Scientist: The target is the toxin Doc, with this sequence: MTHYLTLPEVLNLAERLRTSEVRDYGLLDSALARPQSSVFGQDAYPDIWEKAAALMESLARNHGLVDGNKRIAWYATWVFLHMNGHPLDAAFDVDEAERFVLDVCQGALDVPKIAAQLPKFAR

The starting minibinder is: MDKEEFARVLSRNGLVFSEEELDRIEAKIGEEGFDKIVEQVERRRAAGKSVDDFMYLLLLNIIDEADQ

This is the structural model for those sequences.
């Protein structure tokens, strides 16, 4: 059973990042719903890494926060993965993470490519 | 490095944590982990990058994991 982030939970995460000013609650809600979406009655993202990638891409690119969309995209995605049994490496490489998140924000990586890269940061 | 030295390095770079938070980080990653984090701080500073943005994310995730 997959555990999904809720809007209150992601707002708490944004508060911990000191970037909780919301530009558009609907865009945040849409990003959180994307991993659960279905196409013709089937999961659009059946694999946990693809679910995480869809979440990350939407948070990074939808701009639901006034500021900190890159940071919330990384942080919330790893909270989601941790809830589902894939904890982040406690000492991940910050430069690699930043470059990866910037690539996601710039649209350089689609969902399959994001999903392929996320496990590199897992424990 | 020890916790006191680690805290001084973090503080010089705008990364301030409580004693409790530093204890959680130490418990999770140890002194070798402190060395690795400081290496990243120094590398980013030498490159002219912000050290208080993604470094904060790193440390926050370590603290969160210690609560698991």
């Amino acid at each position: 059973m997959t555990h999904y982030l809720t809007l209150p939970e992601v707002l708490n995460l944004a508060e911990r990042l000191r970037t909780s000013e919301v530009r558009d609650y609907g865009l945040l809600d849409s990003a959180l719903a994307r991993p659960q979406s279905s196409v013709f009655g089937q999961d659009a993202y059946p694999d946990i890494w693809e679910k995480a990638a869809a979440l990350m891409e939407s948070l990074a690119r939808n701009h639901g926060l006034v500021d900190g969309n890159k940071r919330i995209a990384w942080y919330a995605t790893w909270v989601f993965l941790h809830m589902n049994g894939h904890p982040l490496d406690a000492a991940f490489d910050v430069d690699e993470a930043e470059r990866f998140v910037l690539d996601v924000c710039q649209g350089a990586l689609d969902v399959p490519k994001i999903a392929a890269q996320l496990p590199k940061f897992a424990r | 490095m020890d916790k006191e030295e680690f805290a001084r390095v973090l503080s010089r770079n705008g990364l301030v944590f409580s004693e409790e938070e530093l204890d959680r980080i130490e418990a999770k990653i140890g002194e070798e982990g402190f060395d690795k984090i400081v290496e990243q701080v120094e590398r980013r500073r030498a490159a002219g990058k912000s050290v208080d943005d993604f470094m904060y994310l790193l440390l926050l995730n370590i603290i969160d994991e210690a609560d698991q």

Where does it sit?

Colleague: Its third and fourth helices lie against a site that includes the target's helical Arg16, Leu17, Arg71, Trp74, Tyr75 and His82, and the stretch from Leu88 to Glu98. All structures here are modelled, so every binding effect is a prediction, not a measurement.

Scientist: Each step alters the parent sequence, the best design so far. Would changing leucine 60 to asparagine be expected to raise or lower binding?

Colleague: Lower it, most likely. Leu60, in the fourth helix, rests against the target's Arg16 and Tyr75. The variant cannot be placed reliably, so I can only infer that a small polar group suits that surface poorly. Leucine stays.

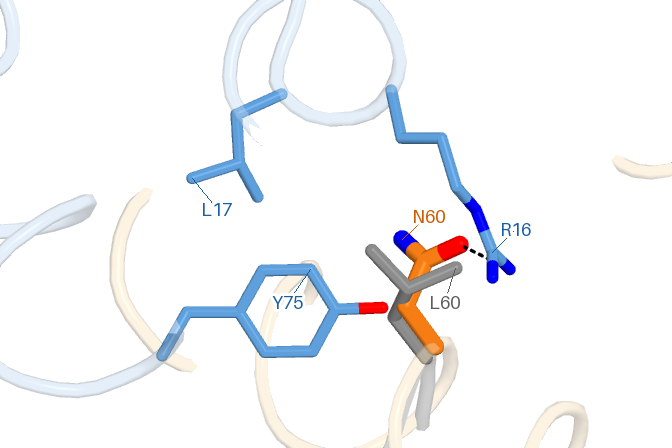
Leucine 60 to asparagine near Arg16, Leu17 and Tyr75, with the old side chain gray, the new one orange and target residues blue. Each close-up shows one of several predicted models, with close polar atoms joined by dashes; the discussion ignores those that don't recur across predictions.

Scientist: Could tyrosine 56 to lysine, with glutamate 65 to tyrosine, give a tighter hold?

Colleague: No, the predicted hold stays similar, and neither is kept. In the fourth helix, position 56 loses its hydrogen bond to the target's Arg16 backbone. Position 65 still touches the target's His82 but gives up a salt bridge to Arg123. The contacts don't explain why this costs so little.

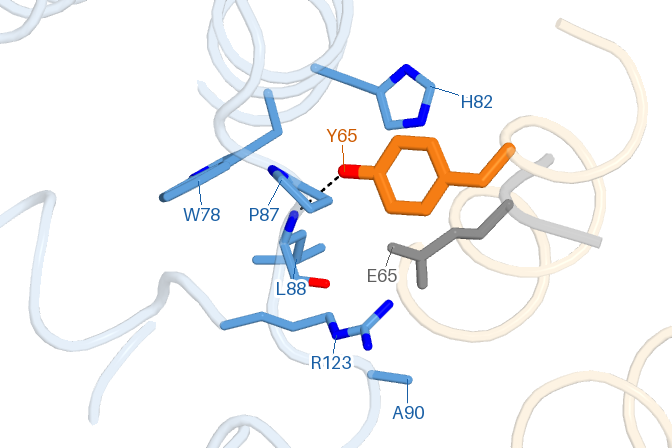
Glutamate 65 to tyrosine, near the target's His82 and Arg123.

Scientist: Is the variant with lysine 49 to aspartate and leucine 57 to asparagine a stronger binder?

Colleague: No, it is predicted to be far weaker, and both are dropped. Lys49, in a loop, pairs with the target's Asp95, while Leu57 nestles against the target's Leu17, Arg71 and Trp74. The variant has no dependable placement. Charge repulsion, lost hydrophobic contact or both could be responsible.

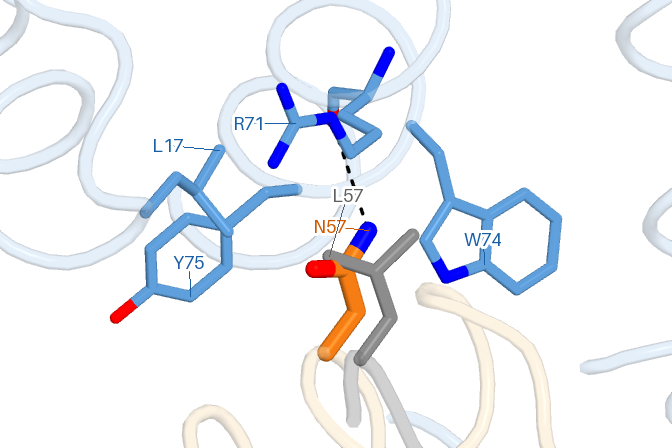
Leucine 57 to asparagine, near the target's Leu17, Arg71 and Trp74.

Scientist: Should phenylalanine 54 to methionine, with leucine 60 to isoleucine, raise or lower binding?

Colleague: Raise it, most likely, so both enter the parent sequence. Position 54, in the fourth helix, keeps the target's Val94 and Glu98 and trades Val101 for Ala97. Ile60 retains leucine's partners. The binder's Asp53 also gains a salt bridge to Lys70, and its Tyr56 a hydrogen bond to Arg18. Flexible methionine may let the helix settle better, but the credit can't be divided.

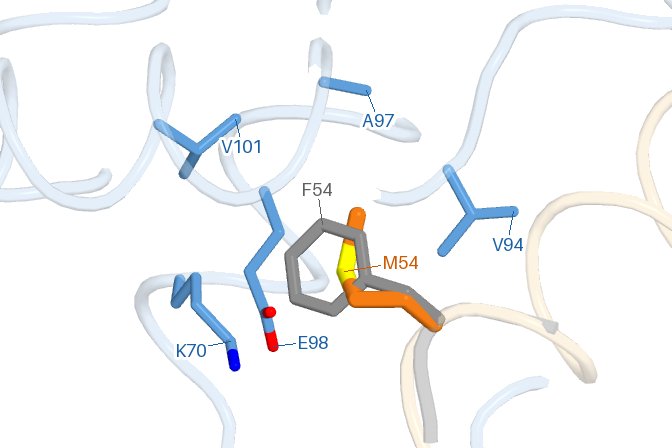
Phenylalanine 54 to methionine, near the target's Val94, Ala97, Glu98 and Val101.

Scientist: Could methionine 55 to phenylalanine tighten the hold?

Colleague: No, the modelled hold is about the same, so methionine stays. Either side chain meets the target's Val94. Nearby gains and losses may cancel: the binder's Met54 reaches Trp74, while its Ile60 leaves Arg16 and its Asn61 leaves Phe92.

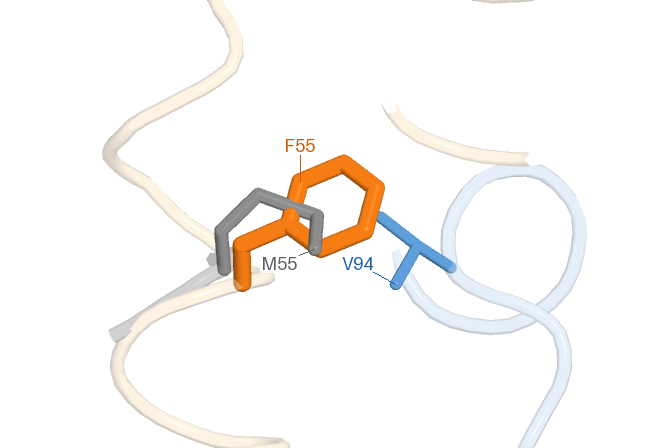
Methionine 55 to phenylalanine, beside the target's Val94.

Scientist: Is the arginine 44 to methionine variant stronger?

Colleague: No, weaker in the prediction, and it is set aside. Arg44, in the third helix, lies against the target's Val94 and forms salt bridges with Asp95 and Glu98. Methionine preserves only the Val94 contact, which suggests that the positive charge matters beside this acidic patch.

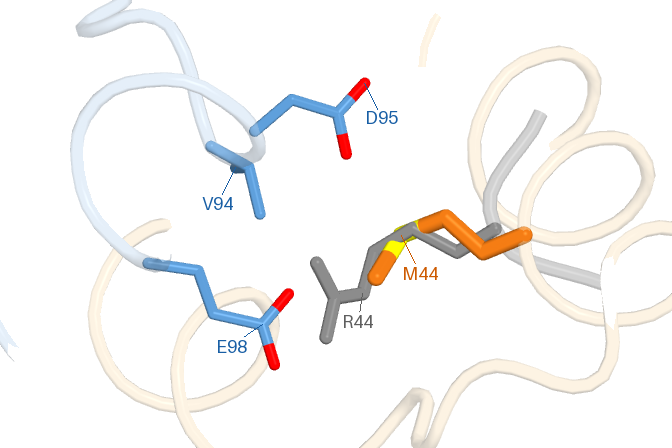
Arginine 44 to methionine, near the target's Val94, Asp95 and Glu98.

Scientist: Would aspartate 2 to lysine, with leucine 58 to methionine, be expected to raise or lower binding?

Colleague: Raise it, most likely, and both carry forward. Position 2, in a loop, has no lasting target contact either way. Met58 meets the target's Ala91, Phe92 and Val94, as leucine does, while the binder's Asn61 and Ile62 gain Ala90 and Ala91, respectively. An unbranched side chain may fit this target loop better, though the step doesn't isolate it.

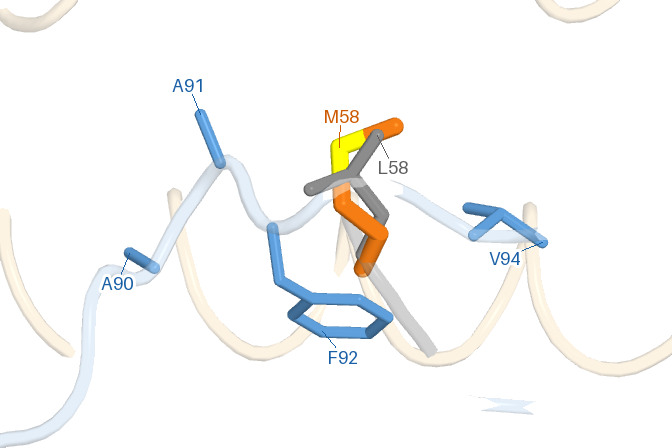
Leucine 58 to methionine, near the target's Ala91, Phe92 and Val94.

Scientist: On this parent sequence, could methionine 55 to phenylalanine give a tighter hold?

Colleague: Yes, a tighter hold is predicted, and it is kept. Position 55 still touches only the target's Val94, but the binder's Gln40 gains contact with Val94 and a hydrogen bond to the Phe92 backbone, and its Met54 reaches Phe92. The same change looks neutral earlier, so its value seems to depend on context, perhaps on Met58 one helical turn away.

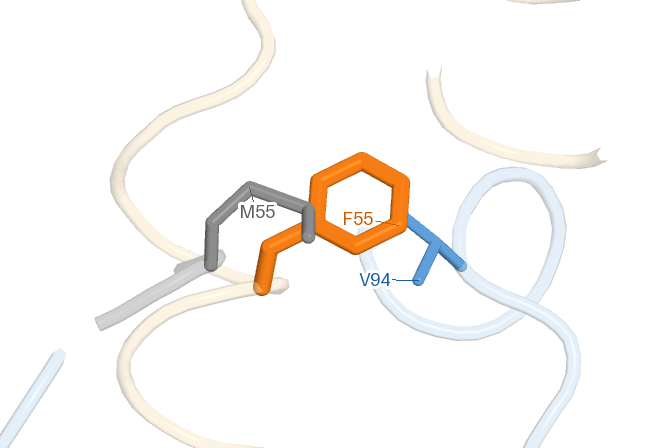
Methionine 55 to phenylalanine, beside the target's Val94.

Scientist: Is the arginine 24 to lysine variant a stronger binder?

Colleague: Yes, it is computed to be stronger and becomes the parent sequence. Neither side chain at this second-helix position steadily touches the target. The binder's Gln40 gains contact with Asp93, but the contacts offer no direct explanation.

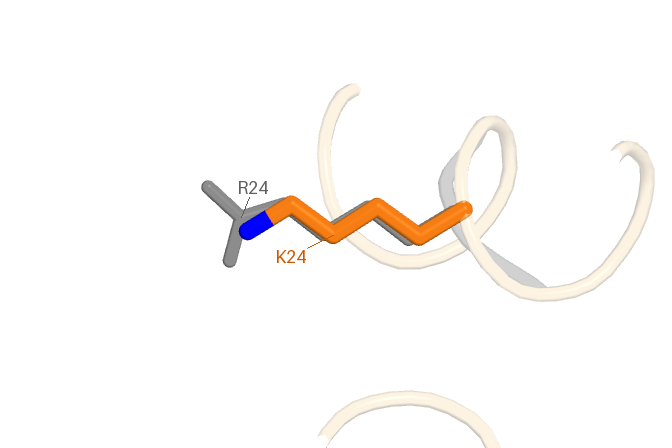
Arginine 24 to lysine, with no target residue close enough to draw.

Scientist: Should aspartate 64 to glutamate, with glutamine 68 to arginine, raise or lower binding?

Colleague: Lower it, most likely, so neither stays. The longer Glu64 keeps the salt bridge to the target's Arg16 but loses the hydrogen bond to Tyr75. At the binder's tail, Arg68 touches the target's His82 without glutamine's hydrogen bond. Either loss could matter, since hydrogen bonds depend on precise reach and direction.

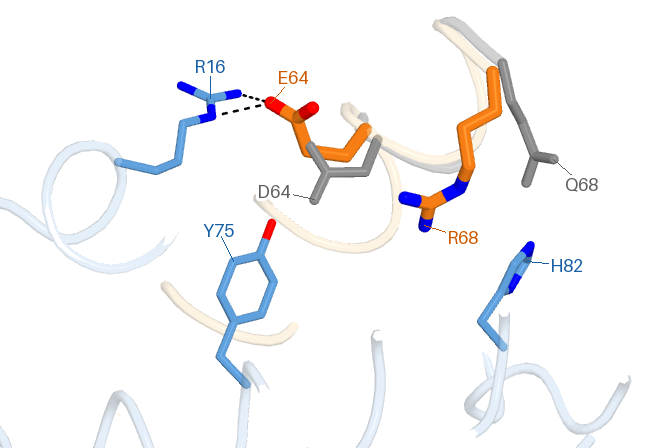
Aspartate 64 to glutamate and glutamine 68 to arginine, near the target's Arg16, Tyr75 and His82.

Scientist: Could methionine 58 to isoleucine tighten the hold?

Colleague: No, the predicted hold is much looser, and methionine remains. Isoleucine keeps the target's Phe92 but loses Ala91, while the binder's Met54 leaves Phe92 and its Leu57 leaves Tyr75. Leucine and methionine both reach Ala91, so branching next to the backbone may be the wrong shape here.

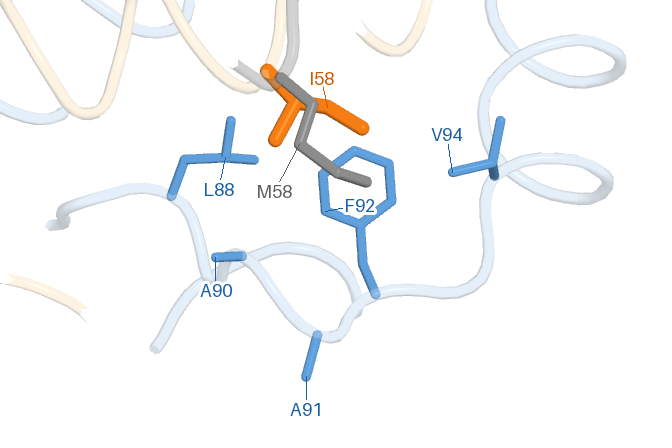
Methionine 58 to isoleucine, near the target's Ala91 and Phe92.

Scientist: Is the variant with tyrosine 56 to leucine and glutamate 65 to arginine stronger?

Colleague: No, far weaker in the model, and it is dropped. Leu56 loses tyrosine's contacts with the target's Leu17 and Arg16 backbone. Arg65 still touches the target's His82, but the salt bridge to Arg123 goes. Losing both polar links is tolerated in the second step, so a positive charge near Arg123 may be the extra cost, though the parent sequence also differs.

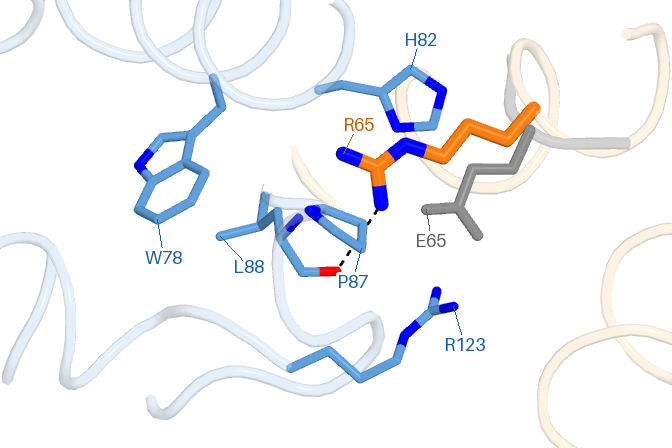
Glutamate 65 to arginine, near the target's His82 and Arg123.

Scientist: Would lysine 49 to histidine, with leucine 57 to glutamine, be expected to raise or lower binding?

Colleague: Lower it sharply, most likely, so both are discarded. Histidine, usually uncharged, loses the salt bridge to the target's Asp95. Gln57 keeps the target's Leu17 and Arg71 but not Trp74 or Tyr75, rings that generally suit a hydrophobic partner. Again these positions change together, so their effects can't be separated.

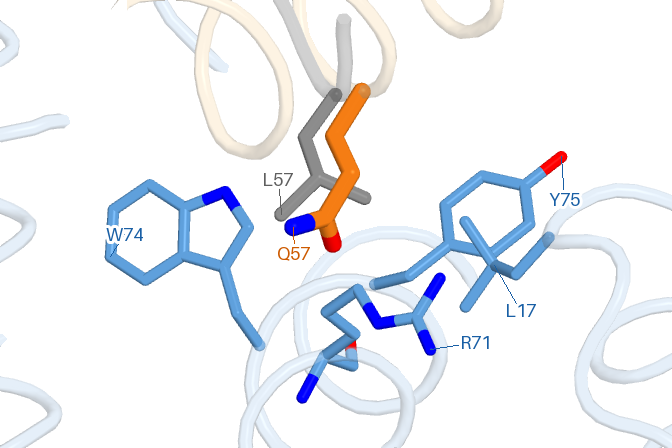
Leucine 57 to glutamine, near the target's Leu17, Arg71, Trp74 and Tyr75.

Scientist: Could aspartate 53 to valine give a tighter hold?

Colleague: No, the expected hold stays similar, and aspartate remains. Valine, early in the fourth helix, keeps the contact with the target's Arg71 but loses the salt bridge to Lys70. That pairing appears dispensable.

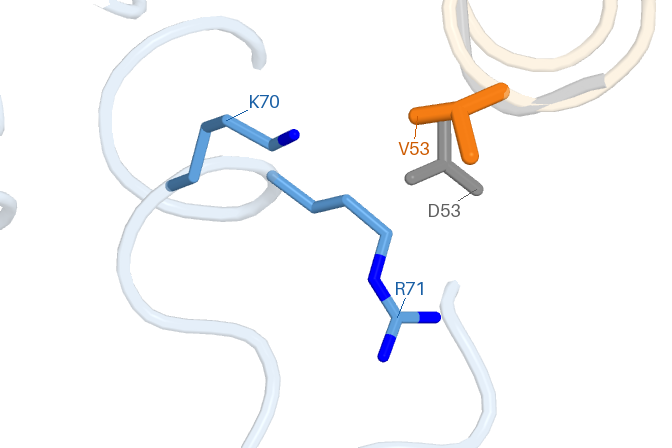
Aspartate 53 to valine, near the target's Lys70 and Arg71.

Scientist: Is the variant with arginine 43 to glutamate and glutamine 68 to methionine stronger?

Colleague: No, it is predicted to be much weaker and isn't kept. Reversing the charge at 43, in the third helix, removes salt bridges to the target's Asp93 and Asp95, and the binder's Gln40 loses its backbone hydrogen bonds. Met68 trades a hydrogen bond to the target's His82 for contact with it and Trp78. I suspect the charge reversal, but it isn't isolated.

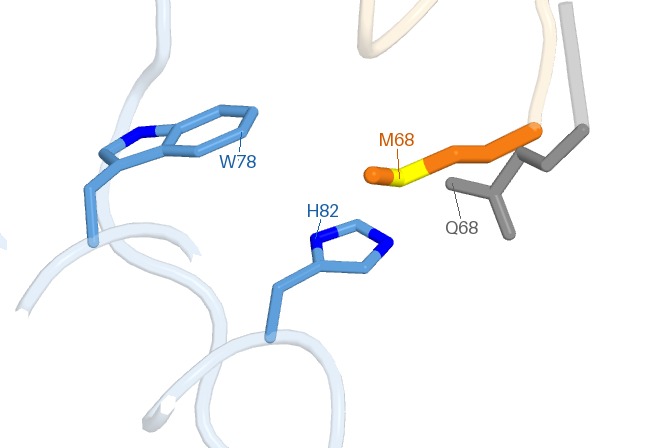
Glutamine 68 to methionine, near the target's Trp78 and His82.

Scientist: Should isoleucine 60 to asparagine raise or lower binding?

Colleague: Lower it greatly, most likely, so isoleucine stays. Both touch the target's Tyr75, so lost contact doesn't explain it. Asparagine fares poorly against leucine here too, suggesting that the ring prefers a hydrophobic neighbour, or that asparagine destabilizes the helix.

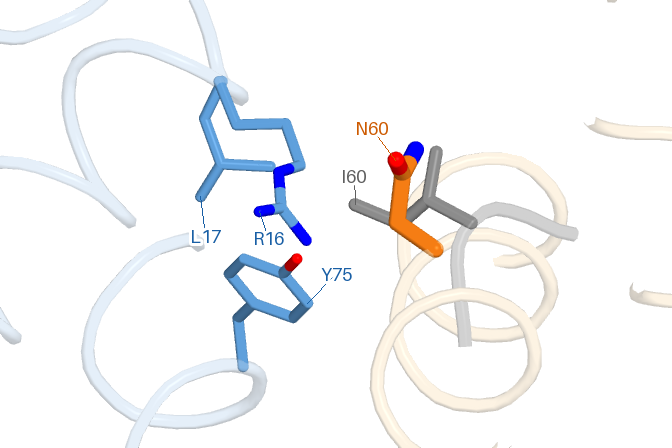
Isoleucine 60 to asparagine, near the target's Arg16, Leu17 and Tyr75.

Scientist: Could isoleucine 37 to valine tighten the hold?

Colleague: No, the modelled hold is far looser, and the change is dropped. Ile37, in the third helix, only grazes the target's Ala91, and valine makes no lasting contact. The binder's Gln40 also eases away from Val94, and its Lys49 loses Asp95. Isoleucine may help position this part of the binder.

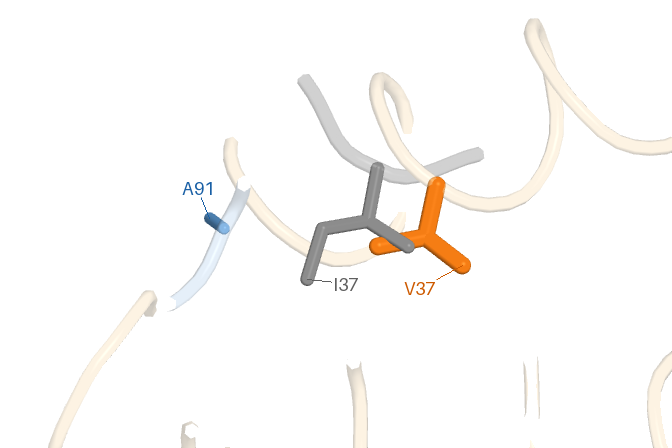
Isoleucine 37 to valine, near the target's Ala91.

Scientist: Is the glutamine 40 to asparagine variant stronger?

Colleague: No, far weaker by prediction, so glutamine remains. From the third helix, Gln40 hydrogen bonds to the backbone of the target's Phe92 and Val94. Asparagine has the same amide on a shorter arm and merely brushes Val94, while the binder's Arg43 loses Asp93. Reach seems decisive.

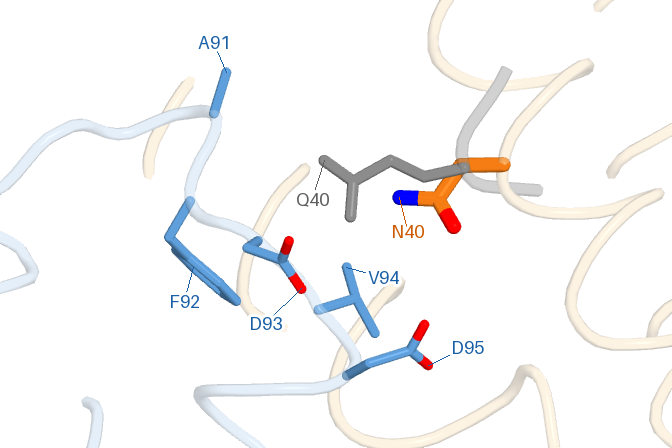
Glutamine 40 to asparagine, near the target's Phe92, Asp93 and Val94.

Scientist: Would phenylalanine 55 to tryptophan be expected to raise or lower binding?

Colleague: Lower it substantially, most likely, and phenylalanine stays. Phe55 sits against the target's Val94, whereas the variant can't be placed with confidence. Methionine and phenylalanine both fit, so tryptophan may be too bulky.

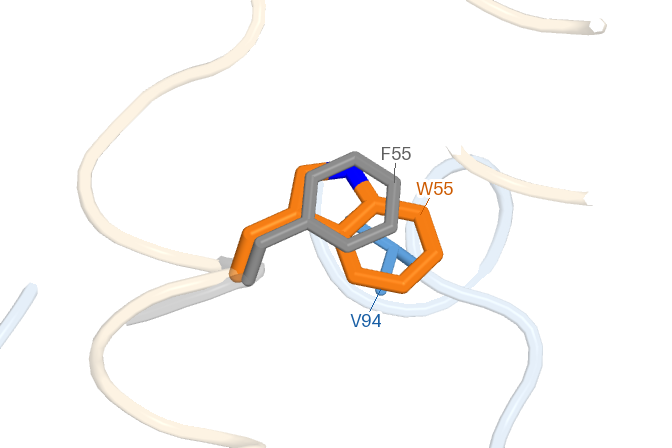
Phenylalanine 55 to tryptophan, beside the target's Val94.

Scientist: Which design is best overall?

Colleague: The parent sequence from the ninth step, carrying Lys2, Lys24, Met54, Phe55, Met58 and Ile60. It is predicted to bind far better than the start, with a confidently modelled interface: MKKEEFARVLSRNGLVFSEEELDKIEAKIGEEGFDKIVEQVERRRAAGKSVDDMFYLMLINIIDEADQ

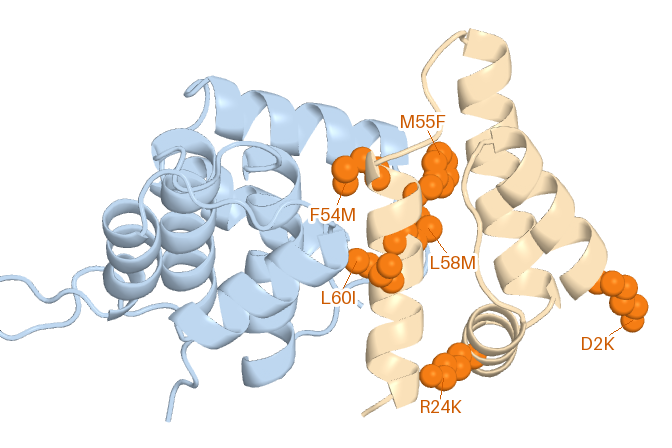
The final complex, with the target pale blue, the binder pale orange and side chains that differ from the start as orange spheres.

Scientist: So what does this target want from a binder?

Colleague: The predictions favor glutamine at binder position 40, long enough to reach the target's backbone at Phe92 and Val94, with Ile37 nearby. They favor positive charges at 43, 44 and 49 facing the target's Asp93, Asp95 and Glu98, although only 44 is examined alone.

Along the fourth helix, they favor fitted hydrophobic side chains: Met54, Phe55 and Met58 against the target's Ala91 to Glu98 stretch, and Leu57 and Ile60 by its Trp74 and Tyr75. At the edge, they lean toward keeping the binder's Asp64 and Gln68 for their hydrogen bonds, while position 53 is more forgiving.

They disfavor shortening 37 or 40, removing the charge at 44, tryptophan at 55, isoleucine at 58 and asparagine at 60. Paired changes also caution against polar residues at 57, acids at 43 or 49, and arginine at 65.